Engineer: The starting design is an antibody Fv against a MoaD/ThiS family protein, with each chain numbered sequentially. How does it sit?

Target: MAIEVRIPTILRQYTDGQKAVEGSGDTLAKLFADLETRHTGIQARIVDGEQLRRFVNVYLNDEDVRFLDGIDTKLTDGDSITILPAVAGGMA

Starting design: VH: QVQLVQSGAEVKKPGASVKVSCKASGYTFTSHNISWVRQAPGQGLEWMGVIAKDGRTKYAQKLQGRVTMTTDTSTSTAYMELRSLRSDDTAVYYCARLKNRSLDVWGQGTTVTVSS VL: DIQMTQSPSSLSASVGDRVTITCRASEDISDKLSWYQQKPGKAPKLLIYAADTLQTGVPSRFSGSGSGTDFTLTISSLQPEDFATYYCQQGRGYSTFGQGTKLEIK

Backbone model:
Amino acid sequence: MAIEVRIPTILRQYTDGQKAVEGSGDTLAKLFADLETRHTGIQARIVDGEQLRRFVNVYLNDEDVRFLDGIDTKLTDGDSITILPAVAGGMA
Amino acid sequence: QVQLVQSGAEVKKPGASVKVSCKASGYTFTSHNISWVRQAPGQGLEWMGVIAKDGRTKYAQKLQGRVTMTTDTSTSTAYMELRSLRSDDTAVYYCARLKNRSLDVWGQGTTVTVSS
Amino acid sequence: DIQMTQSPSSLSASVGDRVTITCRASEDISDKLSWYQQKPGKAPKLLIYAADTLQTGVPSRFSGSGSGTDFTLTISSLQPEDFATYYCQQGRGYSTFGQGTKLEIK
């Protein structure tokens, strides 16, 4: 299973400057754990225990996963993940 | 068993507001999002919006500005408030738990009638 | 917005019949499709999620198939309690329901 993960500028220190990396996992949580094996330190910037960090937004094919199943959101082959910092003035 | 129990039926005049409650039991309330869906008499299901477990909300475009969804985690209760009621807001209002991108548990429904 | 079109809008069938209801999405939703059953005066009940996965407690005569834009709900041998309205719902984005299919006794 190959999932493209787009990396925000603030996290590219963990990906050797790459704007996008590939990961695998049948859930978002497993995907981030897989990324950690190659990009040490990146998981802690995205996830706090069982939840996404409050100032990080994660999009699955343009949909904010907070309105899906959060870190338990299931993934399929060919899905695209975009990680962005949450913008000021966003939803509470 | 997982259960969503909604507040009772309401009769309102145009221009008023209604707030429907949805009390969850049988699961960890903060582990899943709550969606709200309504159904006008004789009509299909209309998605109204979702409140995420962290309190963030997303509303159907046609209701944006008139609807507010909240939760009280200390009582495991979700709320939906619809303001500036019109006669075409007459419907049964449902809360439902979001799991696996589907609505796996539904409340019993709350009938809201808007008439002059 | 993703539009969901069900067909037929209604059908009549007899106990024991095999019944097929279809749902078409206006764009690719992968397998993010759910089916619901609703009886008059009752809340909808989830039957199938992820296009083909049966919800716990749902009889095995119900099945779902499809991916992408075209999806099918099948009842293999219709029972008296299956006369209801059926809705599909896309879960790729923010939920959108089909218009419903009313299944009536013949």

Analyst: Mostly on the target's short helix, R66 to D69. Heavy V50, A52, R56, K58 and light Y94 surround target F67, and heavy L98 rests on target L68. Heavy D54 forms a salt bridge with target R66, while heavy N33, N100 and R101 hydrogen-bond to the helix. All structures and binding effects here come from computation, not measurement.

Engineer: What about heavy A52T with light R92M? The alanine lies against target R66 and F67, and the arginine grazes target E63 and L68.

Analyst: Predicted affinity falls sharply, with no reliable pose. Branched threonine may crowd the helix, but either mutation could be responsible.

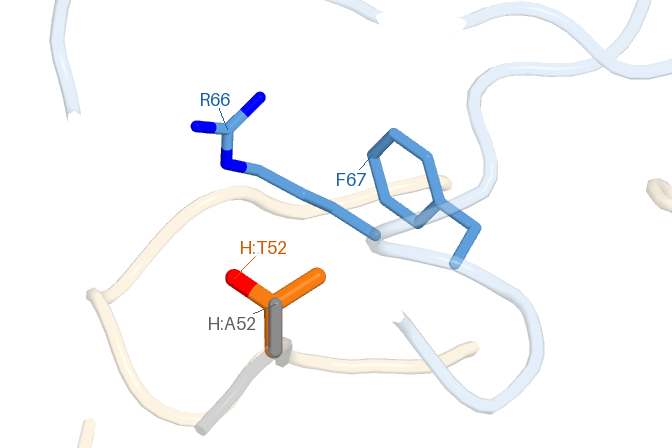
Heavy A52T beside target R66 and F67, with the old side chain gray, the new one orange and target residues blue. The close-ups each come from a single predicted structure, whose polar contacts are dashed; a bond that most other predictions lack is treated as absent in the text.

Engineer: And heavy R101F alone? That residue's backbone hydrogen-bonds to target D69.

Analyst: It is predicted to impair binding severely, leaving the pose uncertain. Phenylalanine keeps the backbone, so the side chain probably matters: arginine suits an acidic neighborhood better.

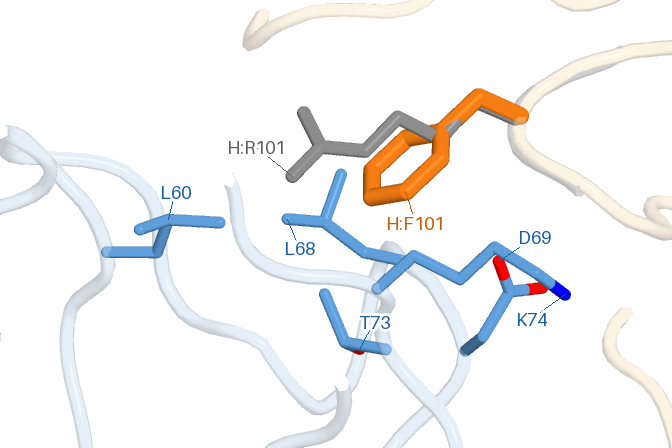
Heavy R101F, overlaid on the earlier pose, with target L60, L68, D69, T73 and K74.

Engineer: Take heavy D54N and G55Y with light S30P and R92K. Heavy D54 pairs with target R66, and G55 has no steady contact. Light S30 brushes target T76, and R92 skims target E63 and L68.

Analyst: Predicted affinity falls, and no clear pose emerges. Neutral asparagine cannot form the salt bridge, one plausible cause among four mutations.

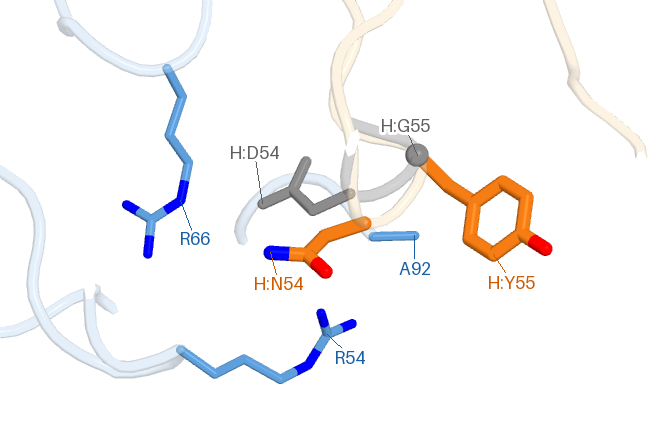
Heavy D54N and G55Y on the earlier pose, near target R54, R66 and A92.

Engineer: Does heavy K99R matter? The lysine only just reaches target D69.

Analyst: Predicted affinity holds about level. Arginine offers the same charge and the same faint contact, and the starting design remains the incumbent.

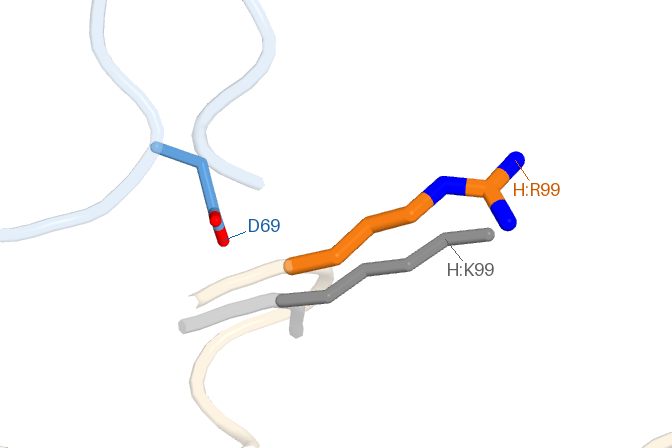
Heavy K99R next to target D69.

Engineer: Consider heavy N33D, G55Y and R56N with light S30I. Heavy N33 hydrogen-bonds to the backbone of target R66 and L68. Heavy R56 bonds to target R54 and N57 and leans on target R66, F67 and M91. The other two contribute little contact.

Analyst: Together they are predicted to impair binding greatly, with no dependable pose. Aspartate cannot donate hydrogen bonds as asparagine does, which might matter, though nothing isolates it.

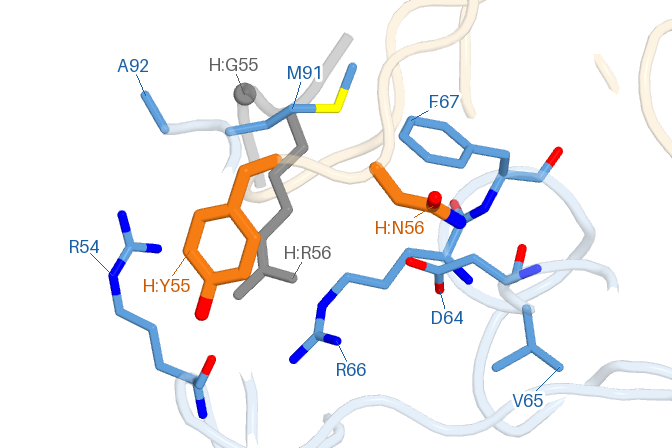
Heavy R56N and G55Y on the earlier pose, with target R54, D64 through F67, M91 and A92.

Engineer: What does heavy L98M do, where leucine meets target L68?

Analyst: Predicted affinity barely moves. Methionine keeps that contact, apparently an even hydrophobic trade. Heavy R101 now touches target L68, and both it and light R92 form salt bridges with target E63, yet the incumbent stays.

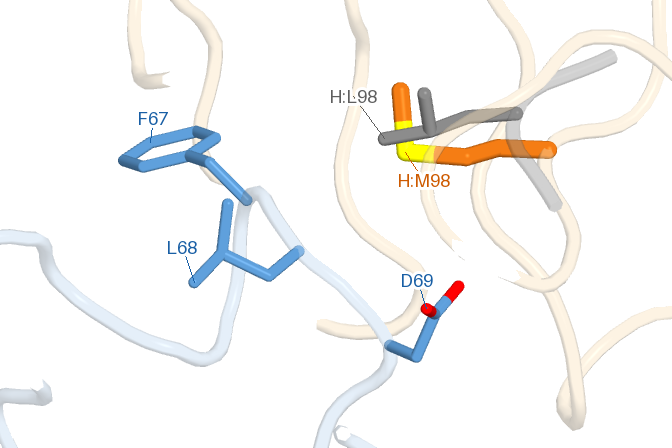
Heavy L98M beside target F67, L68 and D69.

Engineer: How about light K32N and R92L? The lysine grazes target T76, the arginine target E63 and L68.

Analyst: Predicted affinity falls steeply, and the pose is unresolved. Such faint contacts hardly explain that, though losing two positive charges could weaken attraction to the acidic patch.

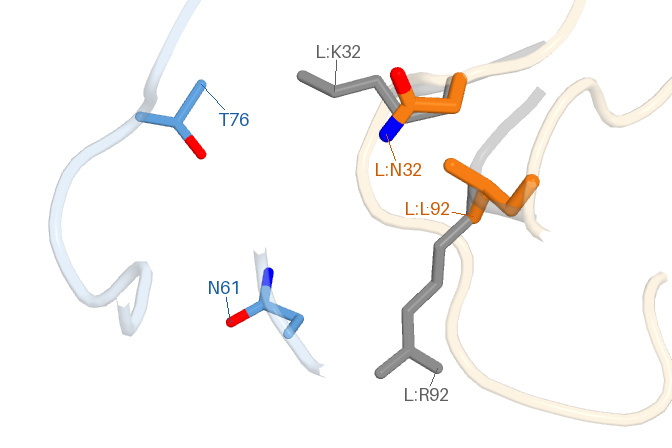
Light R92L and K32N on the earlier pose, near target N61 and T76.

Engineer: Suppose heavy D54I replaces the partner of target R66.

Analyst: This mutation alone is predicted to impair binding badly, and the mutant has no trustworthy pose. Isoleucine offers the arginine no countercharge, so the salt bridge looks important, consistent with the D54N mutant.

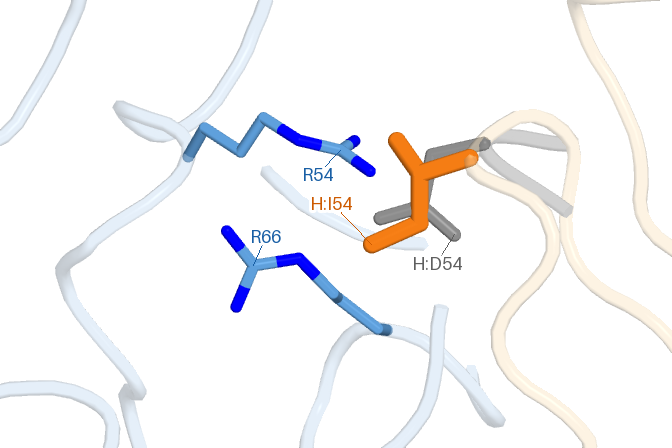
Heavy D54I on the earlier pose, with target R54 and R66.

Engineer: And heavy T57I with L98I? The threonine brushes target F67, while the leucine sits on target L68.

Analyst: There is a large fall in predicted affinity and no settled pose. Isoleucine branches nearer the backbone than leucine and may fit poorly, but heavy T57I could equally be the cause.

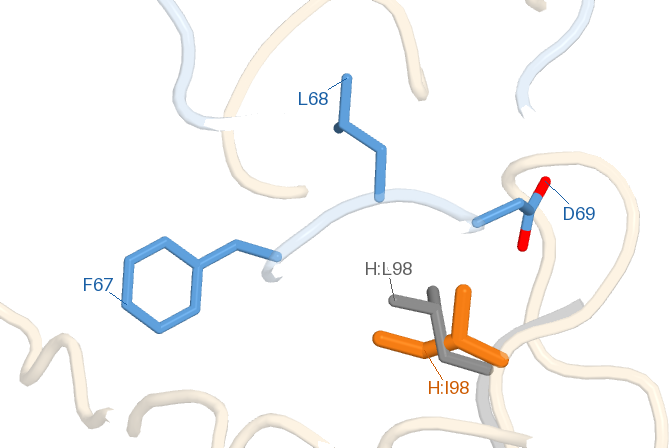
Heavy L98I near target F67, L68 and D69.

Engineer: Now heavy D54N, L98F and R101K with light R92L. The old residues contact target R66, L68, D69 and, faintly, E63 and L68, respectively.

Analyst: Predicted affinity falls, without a credible pose. The salt-bridging aspartate is gone again, so this says little about the other mutations individually.

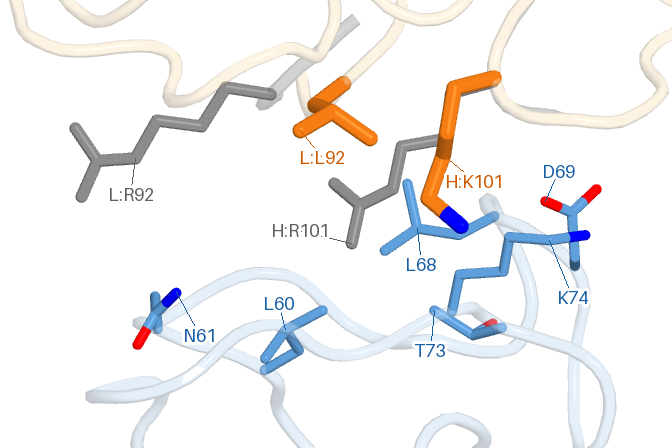
Heavy R101K and light R92L on the earlier pose, with target L60, N61, L68, D69, T73 and K74.

Engineer: What of heavy T57I and N100L with light R92K and G93S? Heavy N100 bonds through its backbone to target D69. The others skim target F67, E63 or L68.

Analyst: The set is predicted to impair binding, and its placement is uncertain. Leucine may be ill suited between charged target D69 and K74, though the cause cannot be singled out.

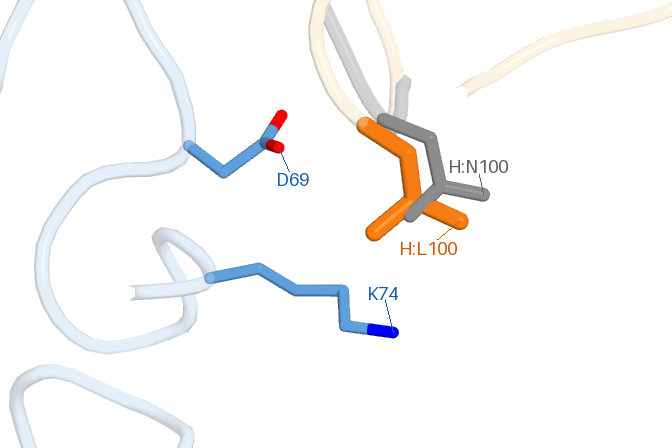
Heavy N100L beside target D69 and K74.

Engineer: Heavy G55 makes no lasting target contact. What happens with G55M?

Analyst: Predicted affinity is essentially unchanged. Methionine finds no partner either, so the position seems to tolerate a side chain without benefiting. The incumbent is still the starting design.

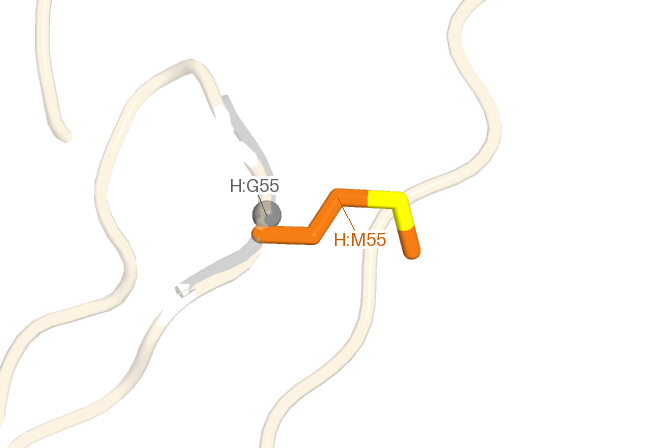
Heavy G55M, with no target residue close enough to draw.

Engineer: And heavy L98F by itself, at the contact with target L68?

Analyst: Predicted affinity rises sharply, making this the new incumbent. Phenylalanine rests on target L68, heavy R101 gains contact with L68 and a salt bridge to target E63, and light R92 presses against E63. The L98M mutant gained similar contacts without benefit, so the broad, rigid ring probably makes the difference. Its companions evidently masked it in the earlier combination.

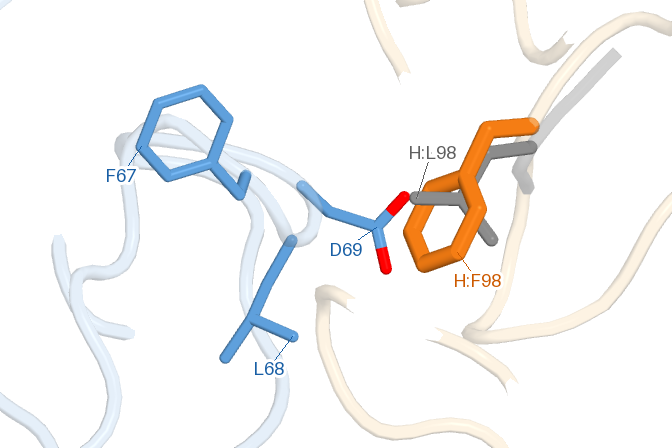
Heavy L98F against target F67, L68 and D69.

Engineer: On that incumbent, what about heavy R56S and N100E? The arginine bonds to target R54 and N57 and lies against target F67 and the like-charged R66. The asparagine has its backbone bond to target D69.

Analyst: The pair is predicted to improve binding and carries forward. Serine keeps only the target F67 contact. Glutamate retains the backbone bond and adds packing and a salt bridge with target K74, while light R92 loses its hold on target E63. Less repulsion and a new charge pair could each help.

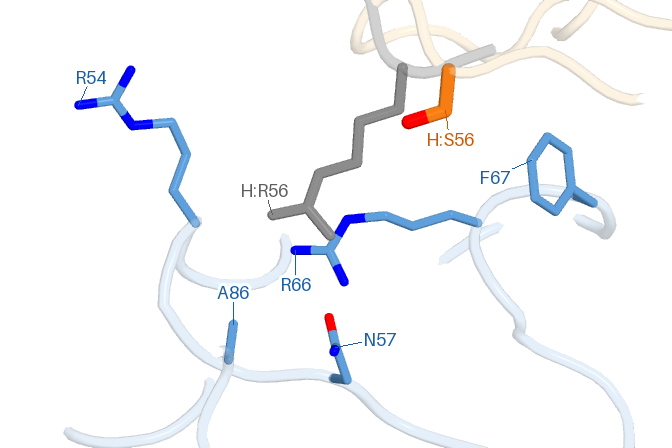
Heavy R56S with target R54, N57, R66, F67 and A86.

Engineer: Take heavy N33P, F98L and R101N with light R92K. Heavy N33 bonds to the helix backbone, F98 and R101 cover target L68, and R101 pairs with target E63, which light R92 grazes.

Analyst: Predicted affinity falls a long way. Proline touches target F67 but makes no hydrogen bonds, leucine and asparagine barely reach the target, and heavy E100 stops packing against target K74. New packing, light K92 on target E63 and heavy A52 on target R66, apparently cannot compensate.

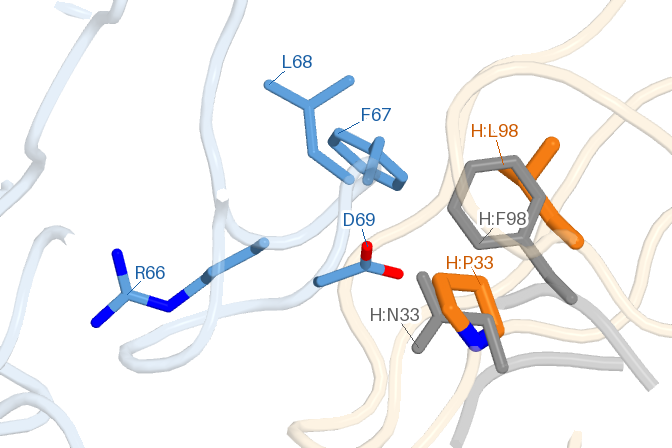
Heavy N33P and F98L near target R66 through D69.

Engineer: How do heavy K53R and light D31N, K32Y and S95W fare? Only heavy K53 touches the target, faintly, at D69.

Analyst: Predicted affinity rises, and all four enter the incumbent. Of these, only light Y32 reaches the target, brushing E63, while heavy F98 gains contact with target D69. The contacts leave the gain largely unexplained, and the loops may simply be better supported.

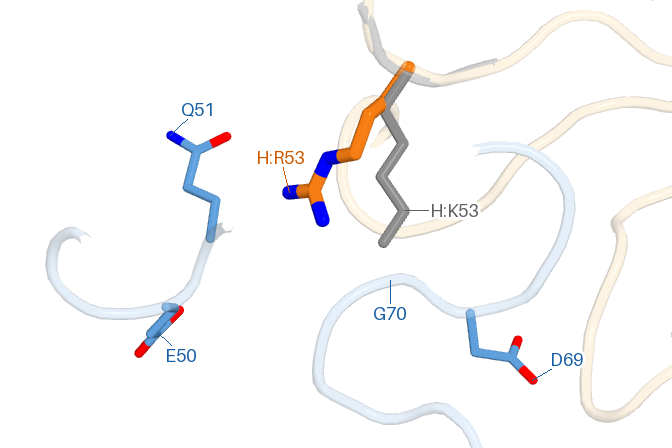
Heavy K53R near target E50, Q51, D69 and G70.

Engineer: And heavy N33F with light R92Q? The asparagine bonds to the backbone of target R66 and L68, and the arginine skims target E63.

Analyst: They are predicted to impair binding heavily, and no convincing pose remains. A bulky ring cannot supply those hydrogen bonds, the likelier cause, although the light mutation may contribute.

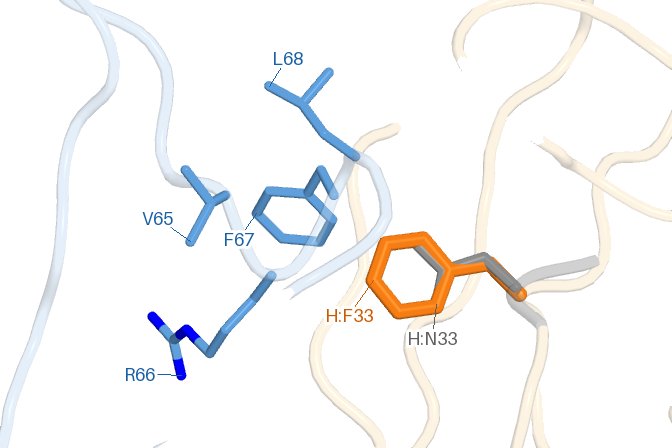
Heavy N33F on the earlier pose, with target V65 through L68.

Engineer: What about heavy F98Y with light G93N? The ring lies on target L68 and D69, and the glycine's backbone bonds to target E63.

Analyst: Predicted affinity falls. Those contacts all persist, and asparagine adds packing on target E63, so they don't explain it. Burying a hydroxyl or losing glycine's flexibility might be costly.

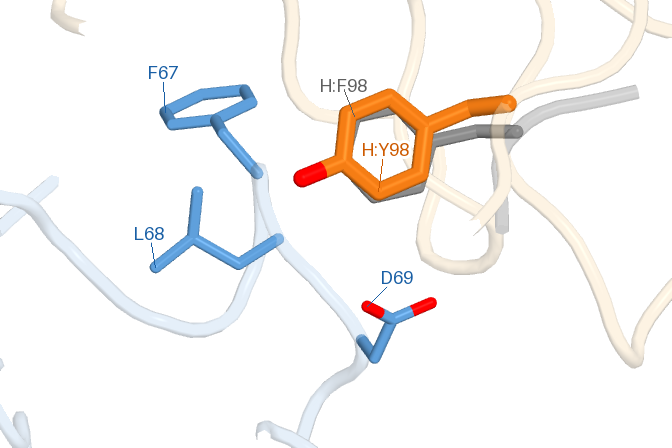
Heavy F98Y beside target F67, L68 and D69.

Engineer: Which design comes out best?

Analyst: The incumbent with heavy K53R, R56S, L98F and N100E and light D31N, K32Y and S95W. Its predicted affinity is far above the starting design's, and its modelled interface is confident.

Final design: VH: QVQLVQSGAEVKKPGASVKVSCKASGYTFTSHNISWVRQAPGQGLEWMGVIARDGSTKYAQKLQGRVTMTTDTSTSTAYMELRSLRSDDTAVYYCARFKERSLDVWGQGTTVTVSS VL: DIQMTQSPSSLSASVGDRVTITCRASEDISNYLSWYQQKPGKAPKLLIYAADTLQTGVPSRFSGSGSGTDFTLTISSLQPEDFATYYCQQGRGYWTFGQGTKLEIK

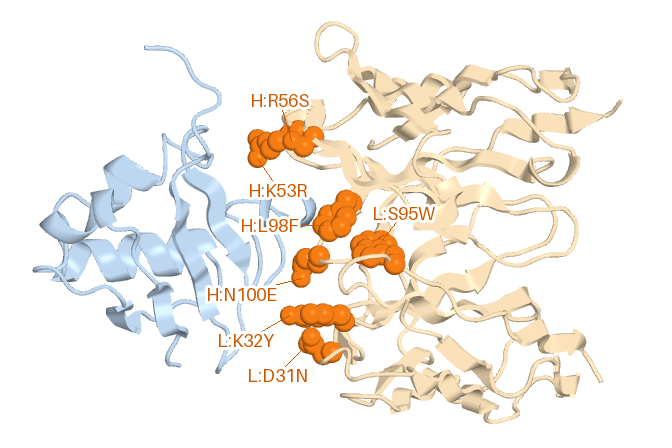
The whole final complex, target pale blue and binder pale orange, with side chains that differ from the start as orange spheres.

Engineer: So what does this target want?

Analyst: The predictions favor a close fit around its short helix, ringed by complementary charges. Single mutations give the firmest lessons: phenylalanine at heavy 98 against target L68, aspartate at heavy 54 for target R66, and arginine at heavy 101, which comes to pair with target E63.

Less certainly, they favor hydrogen-bonding asparagine at heavy 33, small residues at heavy 52 and 56 beside target F67, and glutamate at heavy 100 near target K74. Heavy V50 and K58 also hold target F67, and light G93 bonds to target E63.

They argue against swapping the key charged or hydrogen-bonding residues for hydrophobic ones. Replacing light R92 also looks risky: predicted affinity falls in every mutant that does so, though it never changes alone.